# Mutational analysis of a minibinder against a SUKH-4 immunity protein

The target was a SUKH-4 immunity protein from Streptomyces, or possibly one domain of it.

Target sequence: MAVENGESELIVPDGFFAYRALDAAERVSTETGRSLIRFGVIGRATSVFWDEGSGVVLSGLDSDQVTVVNASIGQFRDCVTRLADLMPFYSEDSDHEEWEAAARRVQEVICEVDAEAYREGAFWYEFRWDVSMGDAAGVVDE

Starting minibinder sequence: SLPYTEKIRREVDLGDGATLQIRARRDLETNELEVVVVLFDSDGQSYFPDYYLDEDGRVVVEYELDGEEHTLTVDINN

Predicted complex (target, then binder):
């Protein structure tokens, strides 16, 4: 179901790594009766949702298995925008020290924008650790 | 965010404010393992010690702390 009134609030620019905004936001009901608005995708299959009732941004492979991203859509937009400004984080030729340095910059941005978003098991925590493994250069098998 | 990877994380308290972290991922399609070992000293300074995998697939880390050499074996298999 398309969302009439939330689309302008849900506009988050592309440009951060693998994030893509959907052409039209979609309302989704969970098995527990939670109503989420799906407005973006990260990478191949990870959806980004907004819980209109709480204002929280969530991510997951489907609406029933989600983790917290940010406390608000504005904070999500700020994280994505500021992290896009840090890109490229490094190159295929970068070493572990450059990976860790980039990951620290990512963590600083996230914590400045939404300190509670950086916690074990949550989206931005996992992203920061992926950066520290060299994943933000786009080379998976190398 | 990377498809088809298993993420493995271990942290070992080395005492006196120092810690050693093992960050690994396994590519589930190729079964290749990538490992990053980071040592944080008591001041939070990061170092990247040498490591190798032993015959059981455990990570053996050779590091120097306070001028002394150490070896630590960390099991990353579930």

All structures and binding effects described here were computed, and none was measured.

## G44D

The G44D mutation was predicted to be neutral for binding. Gly44, in the binder's fourth strand, made a backbone hydrogen bond to target Arg104. Aspartate kept this bond and added a salt bridge to the same arginine, while binder Phe40 settled against target Glu100. The contacts did not explain why these additions brought no net benefit. The starting design remained the parent.

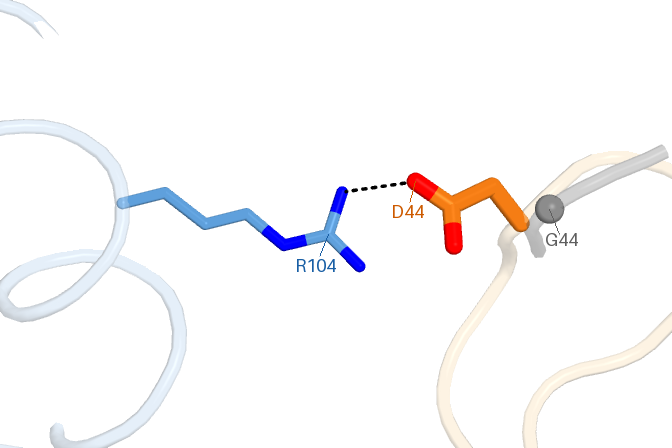
G44D is shown with the old side chain in gray, the new one in orange and target Arg104 in blue. Throughout, dashed lines are the polar contacts of just the one model drawn; the text counts only contacts that most of the models share.

## F40Y and D43E

When F40Y and D43E were made together, predicted binding rose sharply. Phe40, in the binder's third strand, had only grazed target Glu100 and Arg104. Tyrosine, which adds a hydroxyl to the same ring, formed a hydrogen bond with Glu100, and binder Lys7 gained packing against target Trp129. Binder loop position 43 made no lasting contact as either aspartate or glutamate. Tyr40 was therefore the likelier source of the gain, although the mutations were not separated. This mutant became the parent.

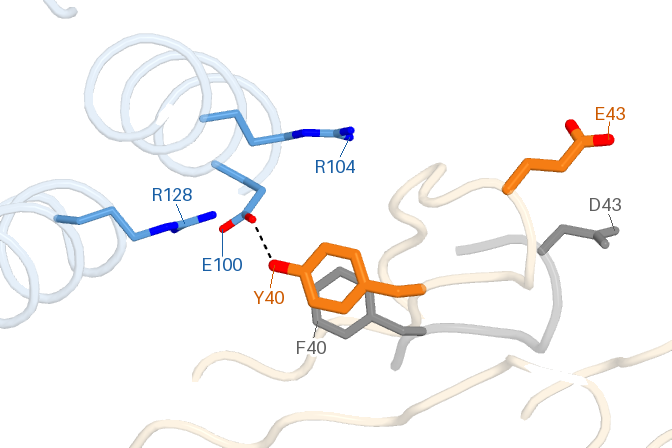
F40Y and D43E are shown with target Glu100, Arg104 and Arg128.

## R9A

With R9A in place, the binder was predicted to fall far short of the parent. Arg9, in the binder's first strand, had formed a salt bridge with target Glu126 and lain against target Trp129. Alanine has neither the charge nor the reach for these roles, and the mutant could not be placed reliably on the target. Arg9 thus appeared to be an anchor, and it was retained.

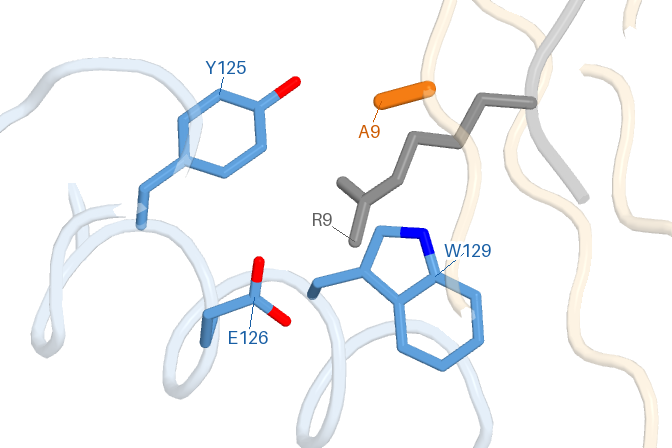
R9A is shown with target Tyr125, Glu126 and Trp129.

## R9L, Y40L, S46A and F48E

In terms of predicted binding, R9L, Y40L, S46A and F48E made the binder far inferior to the parent. No dependable complex emerged. The leucines could not reproduce the salt bridge from binder Arg9 to target Glu126 or the hydrogen bond from binder Tyr40 to target Glu100. Binder Phe48, a loop residue resting on target His96, Glu97 and Glu100, became an acid that those glutamates would probably repel. Binder Ser46 had little contact to lose. The damage could not be assigned to one mutation, and none was kept.

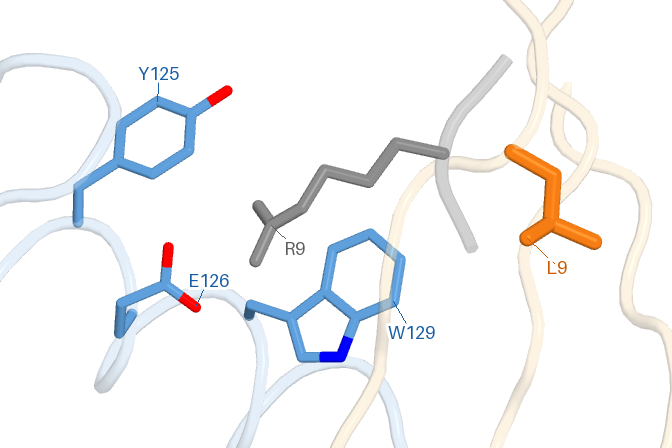
R9L is shown with target Tyr125, Glu126 and Trp129, with the mutant superimposed on the parent's pose.

## S46R

The S46R change was predicted to hurt binding severely. Ser46, in the binder's fourth strand, lay just within reach of target Glu100 and Arg104. Although arginine could in principle pair with the glutamate, the mutant had no well-defined binding mode. The long, positive side chain may have been crowded there or repelled by Arg104. The parent was unchanged.

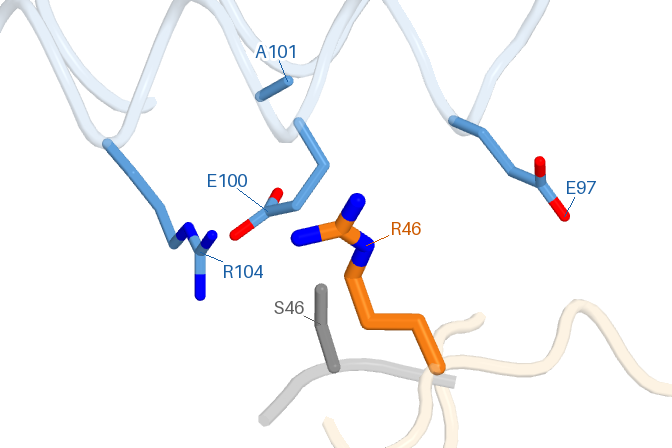
S46R is shown with target Glu97, Glu100, Ala101 and Arg104.

## Y40V and F48Y

When Y40V and F48Y were introduced, computed binding dropped steeply, and the binder's position on the target became uncertain. Valine removed the ring and hydroxyl with which binder Tyr40 had reached target Glu100. Tyrosine at binder position 48 preserved the ring that had covered target His96, Glu97 and Glu100, but added a hydroxyl that may have fitted poorly. Either mutation or both could have been responsible, and both were discarded.

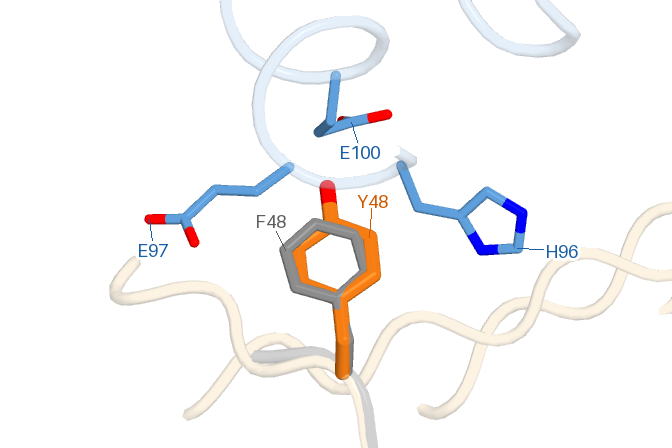
F48Y is shown with target His96, Glu97 and Glu100, with the mutant overlaid on the parent's pose.

## K7Y, I8D, V36Q and G44Y

With K7Y, I8D, V36Q and G44Y in place, the binder greatly underperformed the parent in the prediction and found no convincing orientation. Tyrosine could not replace the salt bridges from binder Lys7 to target Glu126 and Asp130. V36Q put a polar amide where binder Val36 had packed against target His96 and Met133. Binder Ile8 had scarcely met target Trp129, but aspartate is a poor strand former and may have weakened the fold. G44Y added bulk near target Arg104. These possible causes were not separated, and the parent was retained.

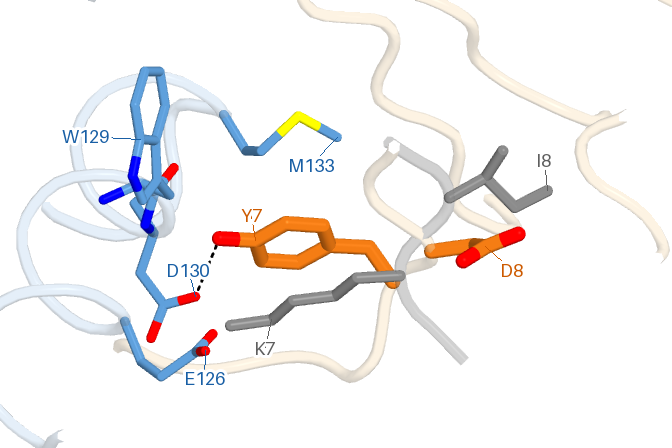
K7Y and I8D are shown with target Glu126, Trp129, Asp130 and Met133.

## V38I

For predicted binding, V38I left the binder far inferior to the parent. Val38, in the binder's third strand, made only marginal contact with target Glu100, yet lengthening it by one carbon left no reliable model of the complex. The contacts did not account for so large an effect, though a lack of room was one possibility. Valine was kept.

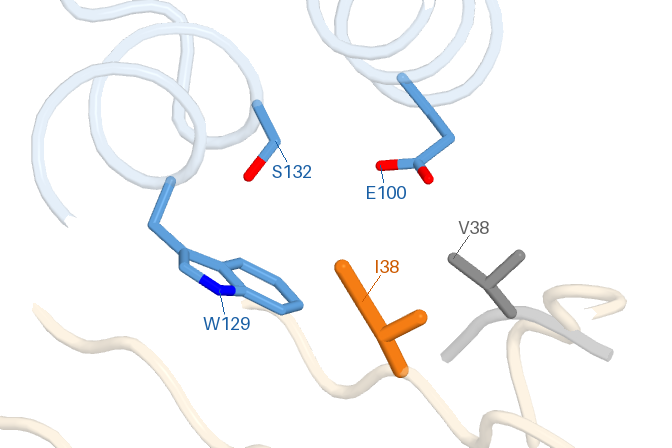
V38I is shown with target Glu100, Trp129 and Ser132.

## S46P

The S46P mutation was predicted to help binding. Where binder Ser46 had only brushed target Glu100 and Arg104, proline packed against Arg104. Binder Val38 also gained packing against Glu100, while binder Arg23 lost its hydrogen bond to target Ser132. Taken with S46R, this suggested that a compact, uncharged ring suited the space beside Arg104 better than a long cation did. Proline may also have stiffened the local backbone. The mutant became the parent.

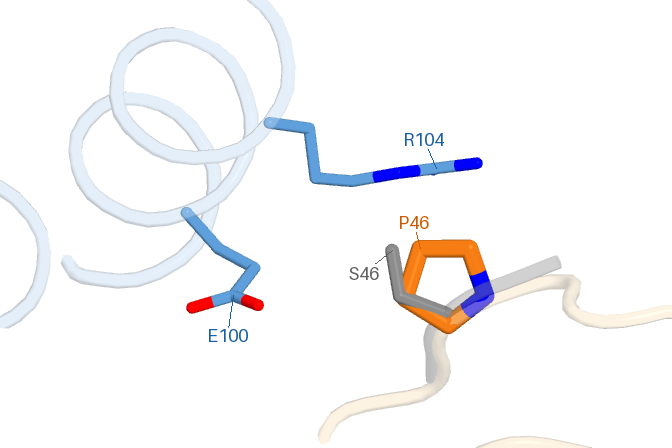
S46P is shown with target Glu100 and Arg104.

## E34K

When E34K was made, modelled binding went up. Glu34, in the binder's third strand, had made only glancing contact with target Met133. Lysine lay against target Trp99 and Met133, donated a hydrogen bond to the Met133 backbone and formed a salt bridge with target Asp135. Its hydrocarbon stem and positive tip evidently suited a nonpolar patch bordered by an acid.

Elsewhere, the backbone of binder Ser1 gained a hydrogen bond to target Asp130, binder Arg23 recovered its bond to target Ser132, and binder Arg25 shifted its packing from target Met133 to Trp129. E34K was carried forward.

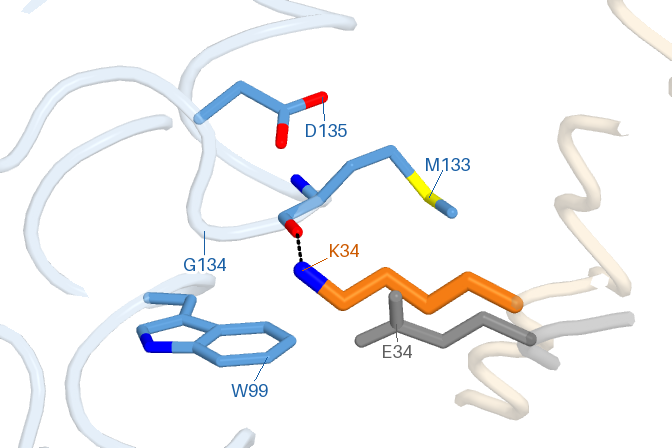
E34K is shown with target Trp99, Met133, Gly134 and Asp135.

## Y40L and F48D

With Y40L and F48D in place, the binder was predicted to perform far below the parent, and no credible bound arrangement was found. Binder Tyr40 had both packed against and hydrogen-bonded to target Glu100, and leucine could not supply that bond. Aspartate replaced the ring of binder Phe48 with a negative charge near target Glu97 and Glu100. As in earlier mutants, positions 40 and 48 changed together, so their separate importance remained unresolved. Neither mutation was adopted.

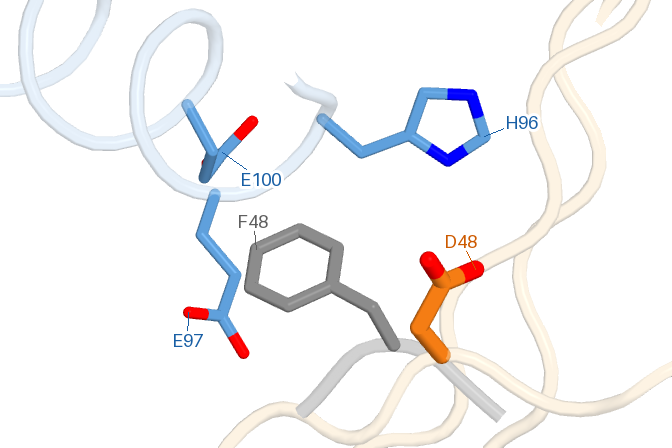
F48D is shown with target His96, Glu97 and Glu100.

## T19K, K34R, G44D and G57D

In terms of expected binding, T19K, K34R, G44D and G57D made the binder superior to the parent. Binder Arg34 preserved the lysine's interactions with target Trp99, Met133 and Asp135. Binder Gly44 had only skimmed target Arg104 in this parent, whereas Asp44 made a backbone hydrogen bond and a salt bridge to it. Binder positions 19 and 57 had no persistent target contact before or after. Binder Ser1 lost its bond to target Asp130, and binder Tyr40 lost its packing against target Glu100.

Asp44 offered the most visible explanation, but G44D alone had been neutral in the starting design, so the gain may have depended on the altered background or the accompanying mutations. All four passed into the new parent.

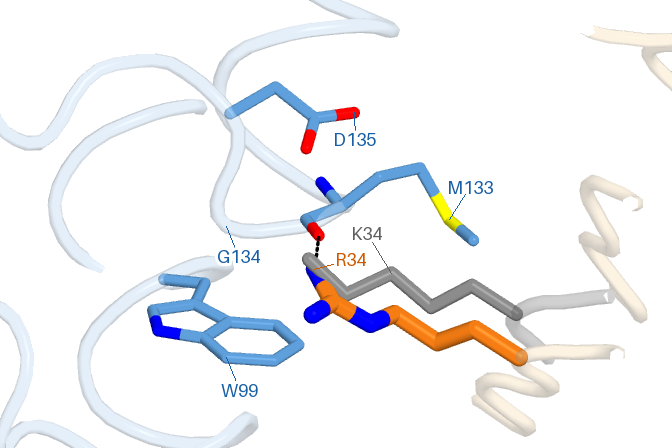
K34R is shown with target Trp99, Met133, Gly134 and Asp135.

## R23K, A24Y, R34M and Q45N

The combination of R23K, A24Y, R34M and Q45N was predicted to hurt binding greatly, leaving the complex poorly defined. Arg23, in the binder's second strand, had formed a salt bridge with target Glu100, a hydrogen bond with Ser132 and packing contacts with Trp129 and Met133, despite the nearby positive charge of target Arg128. Lysine kept the charge but lacked the broad guanidinium group that may have supported this network. Methionine at binder position 34 could not pair with target Asp135. Binder Ala24 and Gln45 had been peripheral, although a bulky tyrosine might have disturbed its neighbours. No single cause was isolated, and the parent stood.

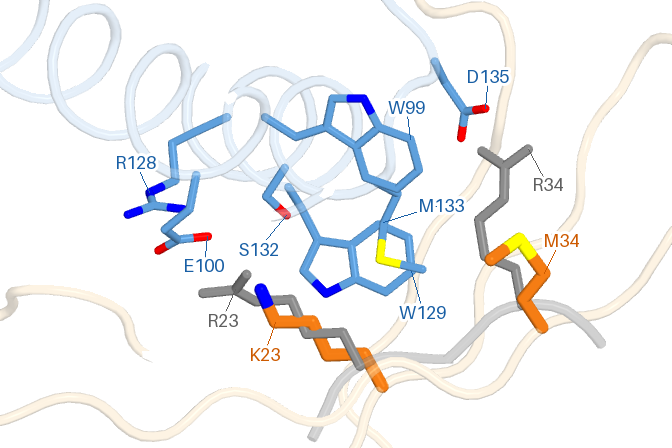
R23K and R34M are shown with target Trp99, Glu100, Arg128, Trp129, Ser132, Met133 and Asp135, with the mutant superimposed on the parent's pose.

## K7L

When K7L was made alone, predicted binding fell sharply. Binder Lys7, in the first strand, had formed salt bridges with target Glu126 and Asp130 while resting against Trp129. Leucine lost these interactions and touched target Met133 instead, and binder Gln21 took up packing against Trp129. The new packing apparently could not compensate for the lost charge pairing. Lys7 was retained.

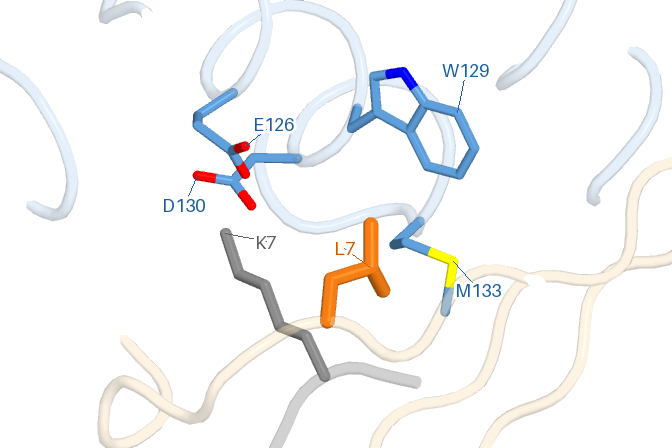
K7L is shown with target Glu126, Trp129, Asp130 and Met133.

## I8V and D44H

With I8V and D44H in place, the binder was predicted to underperform the parent. Binder His44 kept the backbone hydrogen bond to target Arg104 but lost the salt bridge. Binder position 8 remained at the fringe of target Trp129, and binder Arg25 regained packing against target Met133. The result was consistent with a useful Asp44 salt bridge in this background, although an effect of I8V could not be excluded. The mutant was set aside.

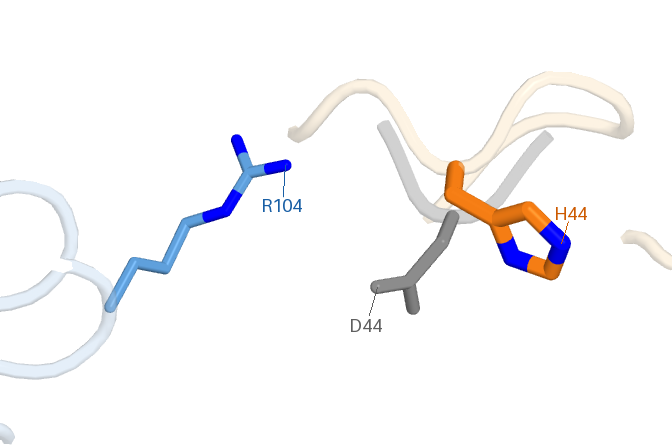
D44H is shown with target Arg104.

## K7M and R23N

As for computed binding, K7M and R23N made the binder inferior to the parent. Binder Met7 packed against target Trp129 and Met133 but lacked the salt bridges to Glu126 and Asp130. Binder Asn23 kept only the contact with Met133, losing those with target Glu100, Trp129 and Ser132. Binder Arg9 also lost its packing against Trp129.

In return, binder Arg25 formed a salt bridge with target Asp130, and binder Gln21 and Tyr40 packed against target Trp129 and Glu100, respectively. These adjustments, with methionine's retained Trp129 contact, may explain why the decline was milder than for K7L. The parent was kept.

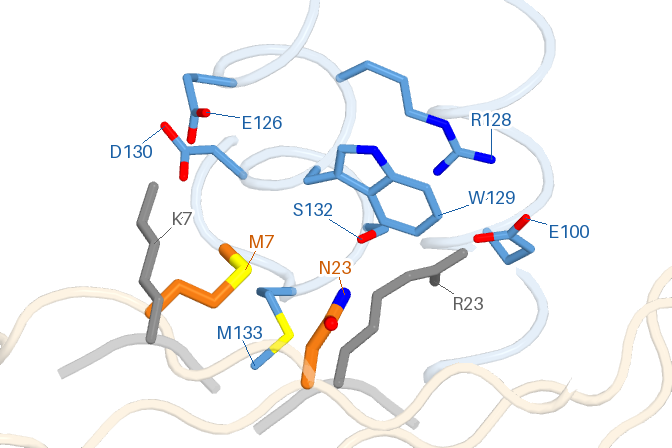
R23N and K7M are shown with target Glu100, Glu126, Arg128, Trp129, Asp130, Ser132 and Met133.

## Final design and target preferences

The best design was the mutant that introduced T19K, K34R, G44D and G57D. Relative to the start, it carried T19K, E34R, F40Y, D43E, G44D, S46P and G57D. It was predicted to bind far better than the starting design, and its interface was modelled with confidence.

Final sequence: SLPYTEKIRREVDLGDGAKLQIRARRDLETNELRVVVVLYDSEDQPYFPDYYLDEDDRVVVEYELDGEEHTLTVDINN

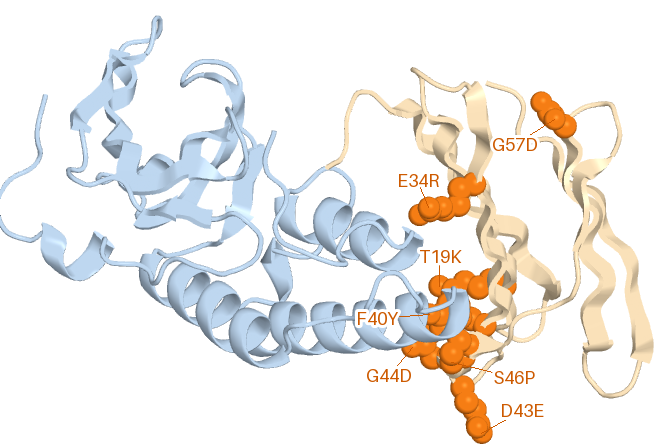
The final complex is shown with the target in pale blue, the binder in pale orange and the side chains that differ from the start as orange spheres.

The predictions favored long, basic binder side chains that paired with the target's acids while packing against its tryptophans and methionine. Binder Lys7 and Arg9 served the target patch of Glu126, Trp129 and Asp130, and lysine or arginine at binder position 34 served Trp99, Met133 and Asp135. Single mutations supported each of these positions. Binder Arg23 played a similar role at target Glu100, Trp129, Ser132 and Met133, although it was changed only in combination, and binder Arg25 added a salt bridge to Asp135.

Around target His96 to Arg104, the favored binder residues were more varied: a hydrogen-bonding tyrosine at 40 for Glu100, phenylalanine at 48 over His96, Glu97 and Glu100, and small nonpolar valines at 36 and 38. Target Arg104 was best met by proline at 46 and, less certainly, aspartate at 44.

The predictions argued against uncharged replacements at binder positions 7 and 9, arginine at 46, and even the small step to isoleucine at 38. Combined mutants further cautioned against replacing Arg23, putting an aliphatic residue at 40 or placing an acid at 48.